Researcher: The target is the flagellar protein FlbD from Bacillota: MIYVTRLNGKVFALNCDLIETMEETPDTVITLTGGNKFVVSESIKVLIERIIEFRRNCQQFPMIEE

The starting design is an antibody Fv: VH: EVQLVESGGGLVQPGGSLRLSCAASGFTLYDYFMHWVRQAPGKGLEWVAEFLLYLDVAYYADSVKGRFTISADTSKNTAYLQMNSLRAEDTAVYYCARGEDHEVGGVVYESIGYWGQGTLVTVSS VL: DIQMTQSPSSLSASVGDRVTITCRASQSIDNWLAWYQQKPGKAPKLLIYSASYLQSGVPSRFSGSRSGTDFTLTISSLQPEDFATYYCQQGDSTQDTFGQGTKVEIK

Predicted starting complex, target first:
Amino acid sequence: MIYVTRLNGKVFALNCDLIETMEETPDTVITLTGGNKFVVSESIKVLIERIIEFRRNCQQFPMIEE
Amino acid sequence: EVQLVESGGGLVQPGGSLRLSCAASGFTLYDYFMHWVRQAPGKGLEWVAEFLLYLDVAYYADSVKGRFTISADTSKNTAYLQMNSLRAEDTAVYYCARGEDHEVGGVVYESIGYWGQGTLVTVSS
Amino acid sequence: DIQMTQSPSSLSASVGDRVTITCRASQSIDNWLAWYQQKPGKAPKLLIYSASYLQSGVPSRFSGSRSGTDFTLTISSLQPEDFATYYCQQGDSTQDTFGQGTKVEIK
Repeated sequence: MIYVTRLNGKVFALNCDLIETMEETPDTVITLTGGNKFVVSESIKVLIERIIEFRRNCQQFPMIEE
Repeated sequence: EVQLVESGGGLVQPGGSLRLSCAASGFTLYDYFMHWVRQAPGKGLEWVAEFLLYLDVAYYADSVKGRFTISADTSKNTAYLQMNSLRAEDTAVYYCARGEDHEVGGVVYESIGYWGQGTLVTVSS
Repeated sequence: DIQMTQSPSSLSASVGDRVTITCRASQSIDNWLAWYQQKPGKAPKLLIYSASYLQSGVPSRFSGSRSGTDFTLTISSLQPEDFATYYCQQGDSTQDTFGQGTKVEIK
């Protein structure tokens, strides 16, 4: 999951594994598998960084903290 | 189990201040959208504020913006609503509530899935 | 601000009746709508999320639907425990807005 921001300033989360395309025109349009589209304020570069960070955290062996 | 316990309600004069507390258990406050929702006696629900500490975002209803401030103490897993410049129309039961996330088609929809029992604030001369 | 106009404000119905409650949004909110039930003296309870999805533990007689900016909560066969006030809520904007509520009373 990554958080994204709508143009009105409201944040929400997307399953980044279901992102099919991202295009800047000049705001970023995210198309999900299945055809749903969302306009967000983050640049593609920022979104890629968030996706990389999310996947890095998912690949870490779980640390047990008590 | 998820539990939310509001406290700090009471009688206060117009122009006064009051701080509400929301003690959370069964989850980490930092990770979830939290809401304050109020209900004047005999009236409908009114959303007051929401925040997510993880992203450092907060949103306030226009009716309270500039007068109410959300804060939290993560070491106590407790949220606060600081209410200043109180008015008679702020009289209500105040609910603390937690968001619940549901993924549909790759979108995570947040709705208010967990509610406290409320604390009464009365603003009267 | 997104205005949520809920109708009717109250209704009376008999056990077994089909009950329909509507909310209209003043602008598109996609599927960012939830329905809540509140009984007297109790905190609200989530019934429907994402316009049409049933919350876990909620009876299947409850359903939600969307047509554009019009949203509908339906109770297919009203039961005695369904006496309550029902609220819609939009979550599309930074101002989460509730409808004014619909009080359902048994006739």

How does it sit?

Modeller: All structures and outcomes here come from a prediction model, so real binding may differ. Numbering is sequential along each chain. HC and LC mark the antibody's heavy and light chains; unmarked residues are the target's. HC V108 pairs backbones with A13 in a strand, while HC G106 and HC E103 hydrogen-bond to N15. HC CDR-H2 covers Y3 and V11, HC E50 and LC D96 form salt bridges with K10, and LC D92 forms one with R6.

Researcher: The first candidate changes LC G to D at position 91, where glycine grazes K10. What does that do to binding?

Modeller: Predicted binding holds steady, so the start remains the working design. The aspartate forms a salt bridge with K10, but that lysine already has two acidic partners, and a third may add little.

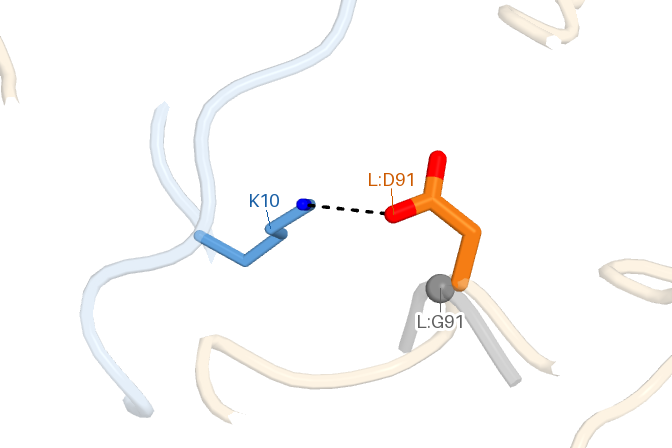
LC G to D at position 91 beside K10, with old side chains gray, new ones orange and target residues blue. Here and below, any dashes link polar atoms that lie close in one sampled model; a bond that most other predictions lack is treated as absent in the text.

Researcher: Take HC E to R at position 50, L to I at 55 and E to Q at 103. The originals respectively bridge to K10, cover Y3 and V11, and contact M1 and N15. How does this stack up?

Modeller: Behind the working design in predicted binding. HC I55 and HC Q103 keep their contacts, but HC R50 loses the salt bridge. Placing a positive charge beside K10 is the likeliest cost, though it isn't isolated.

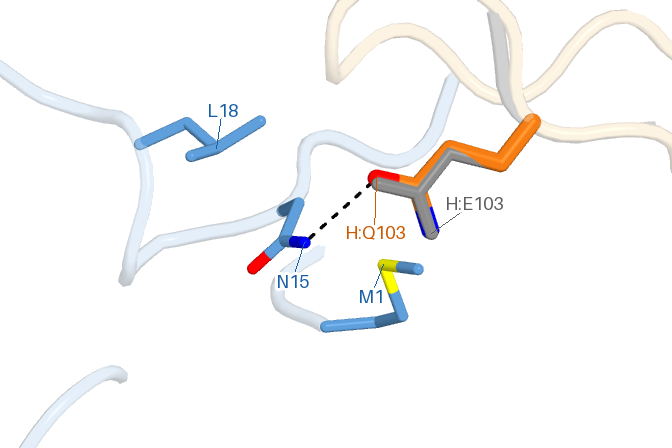
HC E to Q at position 103, with M1, N15 and L18.

Researcher: HC L52 rests against Y3. What is the expected outcome of L to G at that position?

Modeller: Probably diminished binding. Glycine makes no lasting contact, which suggests the Y3 ring benefits from hydrophobic cover.

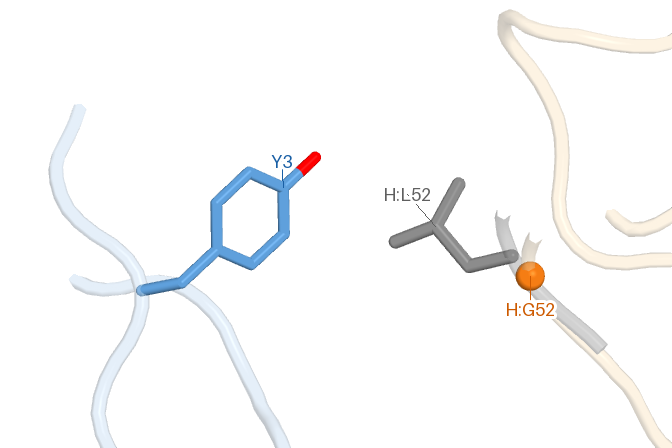
HC L to G at position 52, with Y3.

Researcher: HC D101 has no stable target contact. What would you anticipate from D to Y at position 101?

Modeller: A predicted improvement, and this becomes the working design. The tyrosine lies against M1, Y3 and P62, hydrogen-bonds to Y3 and pairs backbones with E65. Its ring seems to link the target's N-terminal strand and C-terminal tail. Nearby, HC D31 gains a backbone hydrogen bond to Y3 and HC Y54 bonds to E53, though some packing elsewhere is lost.

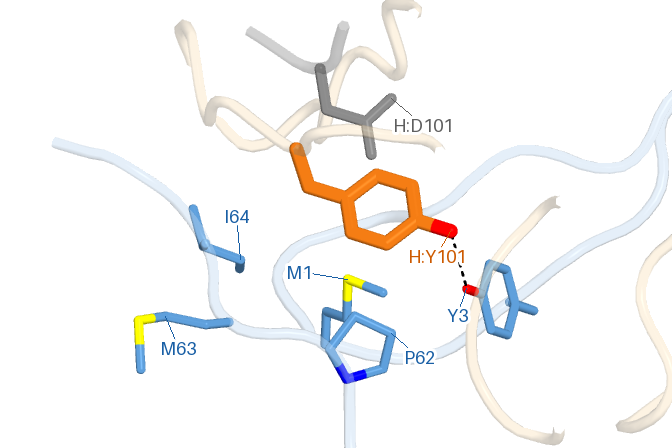
HC D to Y at position 101, with M1, Y3 and P62.

Researcher: Consider HC G to V at position 106 and LC D to N at 92. The glycine pairs backbones with N15, and the aspartate bridges to R6. Would this mature affinity?

Modeller: No, it sharply erodes predicted affinity. HC V106 reaches L18, L32 and N36, but both its backbone bond and HC E103's bond to N15 disappear. LC N92 hydrogen-bonds to R6 without the charge pairing. The valine may displace the loop, although either change could contribute.

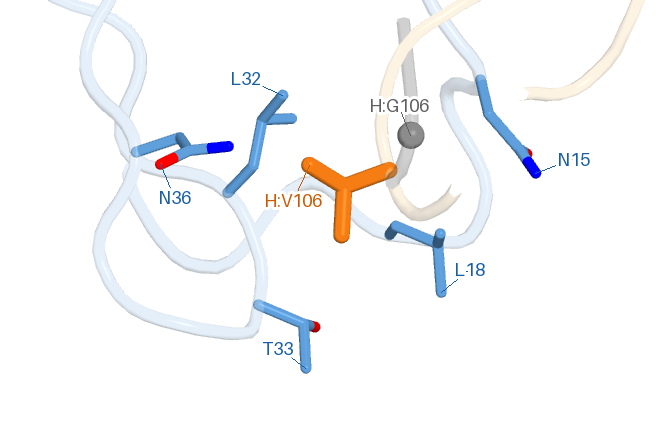
HC G to V at position 106, with N15, L18, L32 and N36.

Researcher: HC E110 makes no consistent contact. What does E to M at position 110 do to binding?

Modeller: Nothing notable in the prediction, so the working design stays. Methionine settles against F12, but packing on V11 and K10 slips elsewhere, perhaps cancelling any benefit.

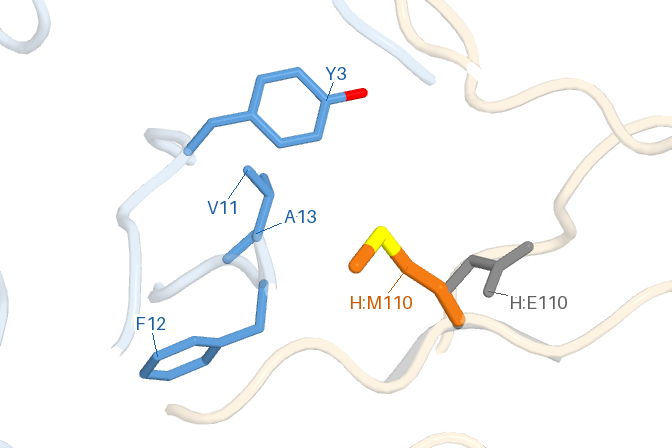
HC E to M at position 110, with F12 and A13.

Researcher: Now HC E to Y at position 103 and V to I at 108. The glutamate bonds to N15; the valine touches M1, A13, L14 and I64. How does the pair compare?

Modeller: Far behind in predicted binding. HC Y103 touches N15 without a hydrogen bond. HC I108 keeps the backbone pairing with A13 but loses L14 and I64. The extra bulk together may unseat the loop.

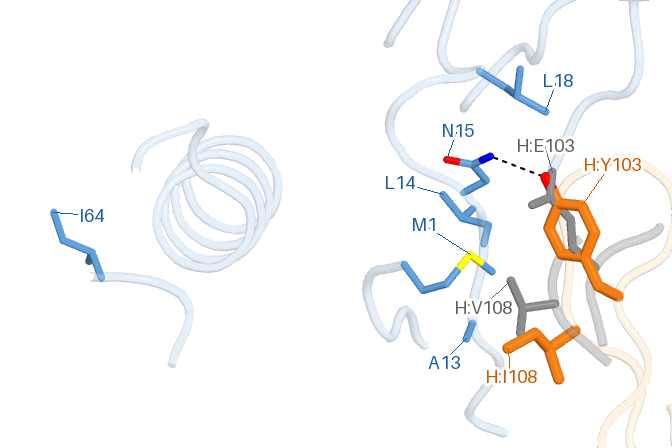
HC E to Y at position 103 and V to I at 108, with M1, A13, L14, N15 and I64.

Researcher: What is expected from HC E to V at position 103, again replacing N15's partner, with V to I at 107, which contacts F38?

Modeller: Probably much diminished binding. HC I107 still meets F38, and HC V103 touches N15 and I64 but cannot hydrogen-bond through its side chain. HC G105 picks up a backbone bond to N15, apparently without compensating. Losing the bond from HC position 103 is a recurring suspect.

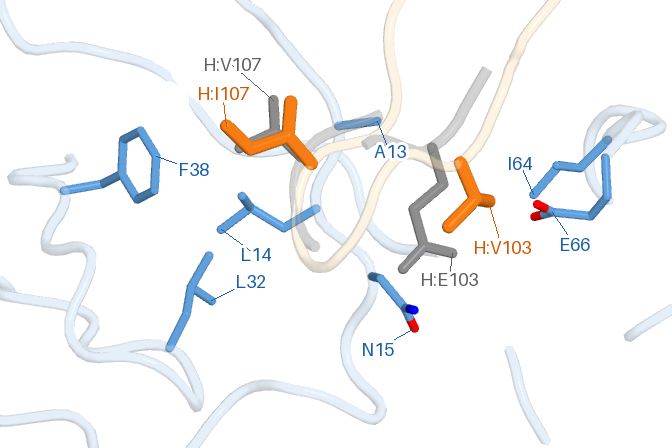
HC E to V at position 103 and V to I at 107, with N15, F38 and I64.

Researcher: Combine HC V to I at position 108, HC E to M at 110 and LC D to Y at 92. The valine lies along A13 and L14, the glutamate lacks a partner, and the aspartate bridges to R6. What would you anticipate?

Modeller: An improvement in modelled binding, so all three enter the working design. HC I108 retains the valine's contacts, and HC M110 meets F12. LC Y92 trades the salt bridge for packing against R6, with backbone bonds to R6 and N8. Aromatic rings suit arginine's flat charged group, but no single change can take the credit.

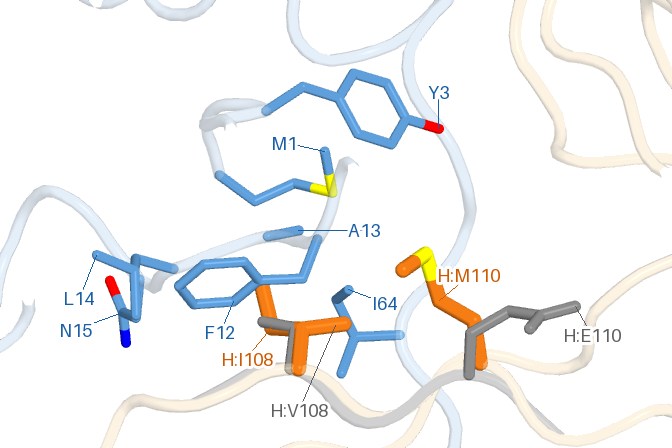
HC V to I at position 108 and E to M at 110, with M1, F12, A13, L14 and I64.

Researcher: Next are HC D to V at position 31 and E to D at 103. The former contacts Y3 and P62, the latter N15. Are these affinity-maturing?

Modeller: Yes, predicted affinity rises, and both join the working design. HC V31 keeps the backbone bond to Y3 and adds F61 to its packing. The shorter HC D103 still bonds to N15, which HC I108 now touches too. Valine plausibly suits the hydrophobic tail better, though the two effects aren't separated.

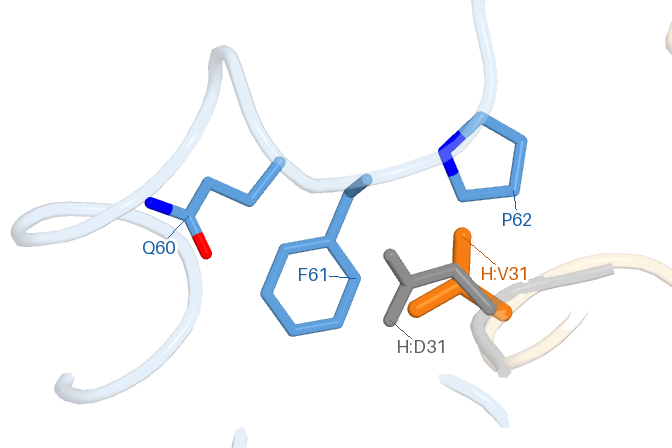
HC D to V at position 31, with Q60, F61 and P62.

Researcher: Take HC Y to P at position 101, H to N at 102 and D to Y at 103. The tyrosine spans M1, Y3 and the tail, the histidine touches E65, and the aspartate bonds to N15. What happens to binding?

Modeller: It is predicted to weaken. HC P101 keeps only P62, HC N102 loses contact, and HC Y103 touches N15 and I64 without hydrogen bonding. Proline has neither an aromatic ring nor a backbone NH, which may explain part of the loss.

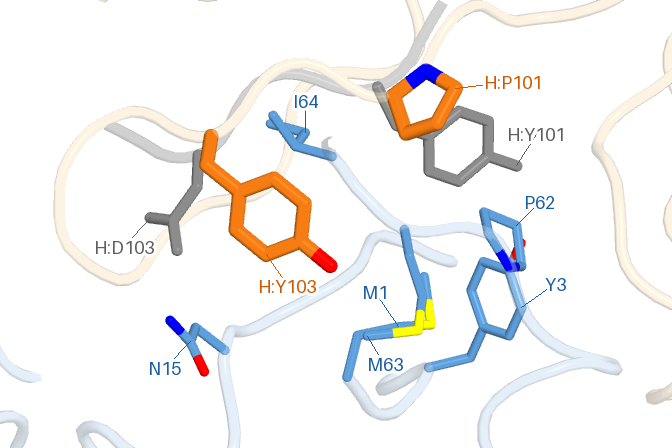
HC Y to P at position 101 and D to Y at 103, with Y3, N15, P62 and I64.

Researcher: How about HC Y to V at position 101, G to L at 106 and M to F at 110? The originals engage Y3 and the tail, N15, and F12 respectively.

Modeller: Far behind the working design, by prediction. HC V101 holds the tail but loses M1 and Y3, while HC F110 spreads over Y3, F12 and A13. HC L106 reaches L32 and N36 and keeps its backbone bond, yet HC D103's bond to N15 goes. Both candidates replacing this glycine disturb that bond, hinting at crowding.

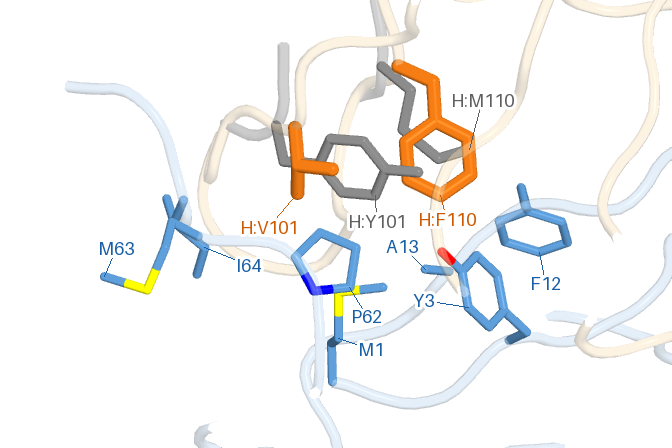
HC Y to V at position 101 and M to F at 110, with M1, Y3, F12 and P62.

Researcher: Try HC V to N at position 31, HC Y to P at 101 and LC W to E at 32. Both HC residues contact Y3 and the tail; the tryptophan covers R6 and F12. What is expected?

Modeller: Probably diminished binding. HC N31 retains only its backbone bond to Y3, and HC P101 has no lasting contact. LC E32 bridges to R6 but leaves F12. One charge pair apparently cannot replace so much packing.

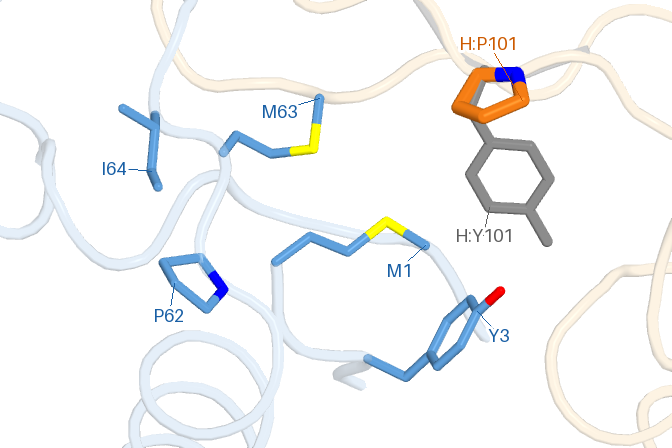
HC Y to P at position 101, with M1, Y3, P62 and I64.

Researcher: HC E100 lies against the like-charged E65, and HC G105 brushes L18 and L32. What would you anticipate from E to H at position 100 with G to L at 105?

Modeller: Essentially no change in predicted binding, so neither is kept. HC H100 removes the like-charge pairing, HC R98 gains a salt bridge to E65, and HC L105 still makes only glancing contact. The contacts don't explain the lack of gain.

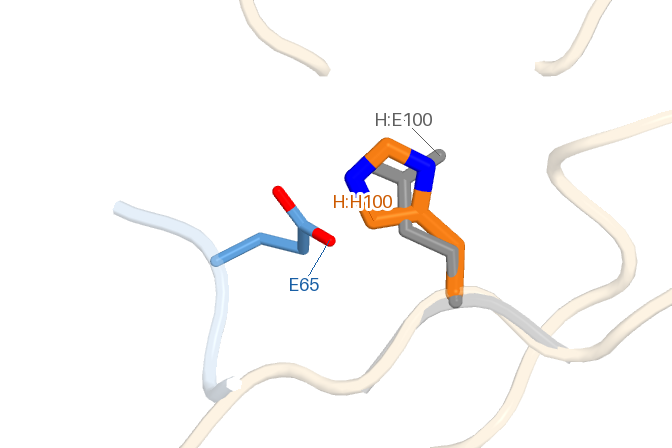
HC E to H at position 100, with E65.

Researcher: HC Y32 rests on P62 and hydrogen-bonds to the M63 backbone. Would Y to G at position 32 mature affinity?

Modeller: No, it erodes predicted affinity. Glycine only skims Y3 and P62, so the tyrosine probably helps hold the tail.

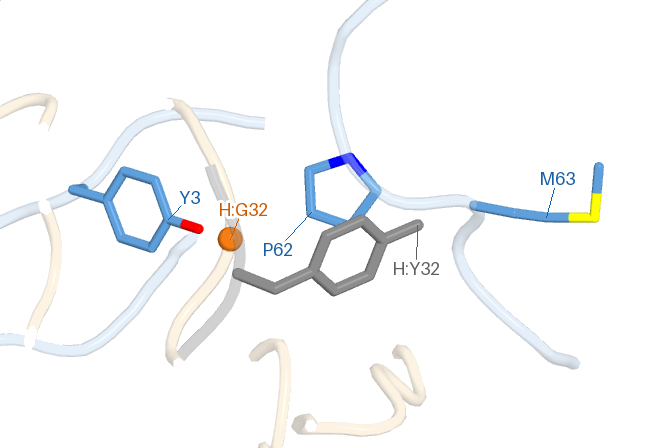
HC Y to G at position 32, with Y3, P62 and M63.

Researcher: What about HC V to D at position 31, E to D at 100 and Y to D at 101? The glutamate touches E65, and the other two contact Y3 and the tail.

Modeller: Binding is predicted to weaken. The three aspartates make almost no contact, and HC Y32 lets go of P62 and M63. Short acidic side chains seem poorly matched to this largely hydrophobic patch.

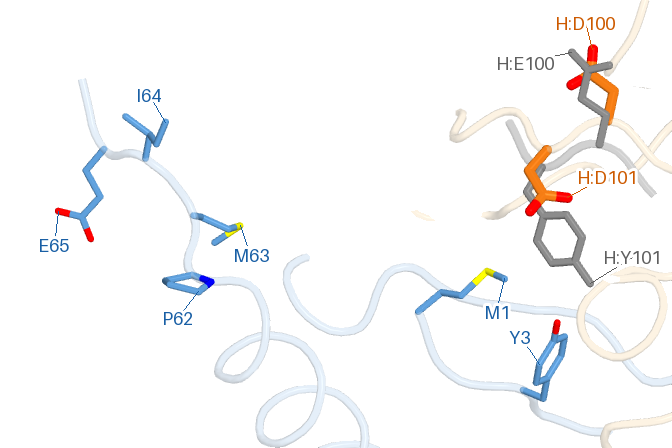
HC E to D at position 100 and Y to D at 101, with M1, Y3, P62 and E65.

Researcher: Which design is best overall, and what does this target want?

Modeller: The working design carrying HC V31, HC Y101, HC D103, HC I108, HC M110 and LC Y92. Its interface is modelled confidently, and its predicted binding is far better than the start's.

Its sequence is: VH: EVQLVESGGGLVQPGGSLRLSCAASGFTLYVYFMHWVRQAPGKGLEWVAEFLLYLDVAYYADSVKGRFTISADTSKNTAYLQMNSLRAEDTAVYYCARGEYHDVGGVIYMSIGYWGQGTLVTVSS VL: DIQMTQSPSSLSASVGDRVTITCRASQSIDNWLAWYQQKPGKAPKLLIYSASYLQSGVPSRFSGSRSGTDFTLTISSLQPEDFATYYCQQGYSTQDTFGQGTKVEIK

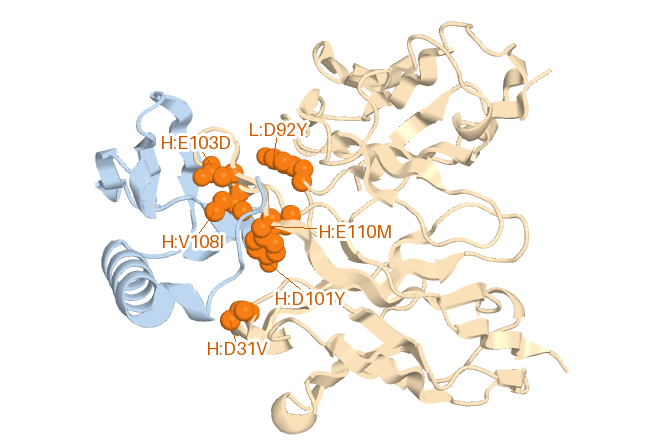
The final complex, with the target pale blue, the binder pale orange and side chains that differ from the start as orange spheres.

Modeller: The predictions favor aromatic and hydrophobic cover over Y3 and the tail from F61 to I64. The clearest evidence is for tyrosines at HC 101 and 32 and leucine at HC 52, with valine at HC 31 supported only in combination. Less directly, they favor a hydrophobic HC 108 pairing backbones with A13, an acidic HC 103 bonding to N15, glycine at HC 106, an acid at HC 50 facing K10, and aromatics at LC 32 and 92 against R6. They argue against stripping those rings, adding bulk at HC 106 or putting positive charge beside K10. Extra salt bridges to K10 or E65 bring no evident predicted gain.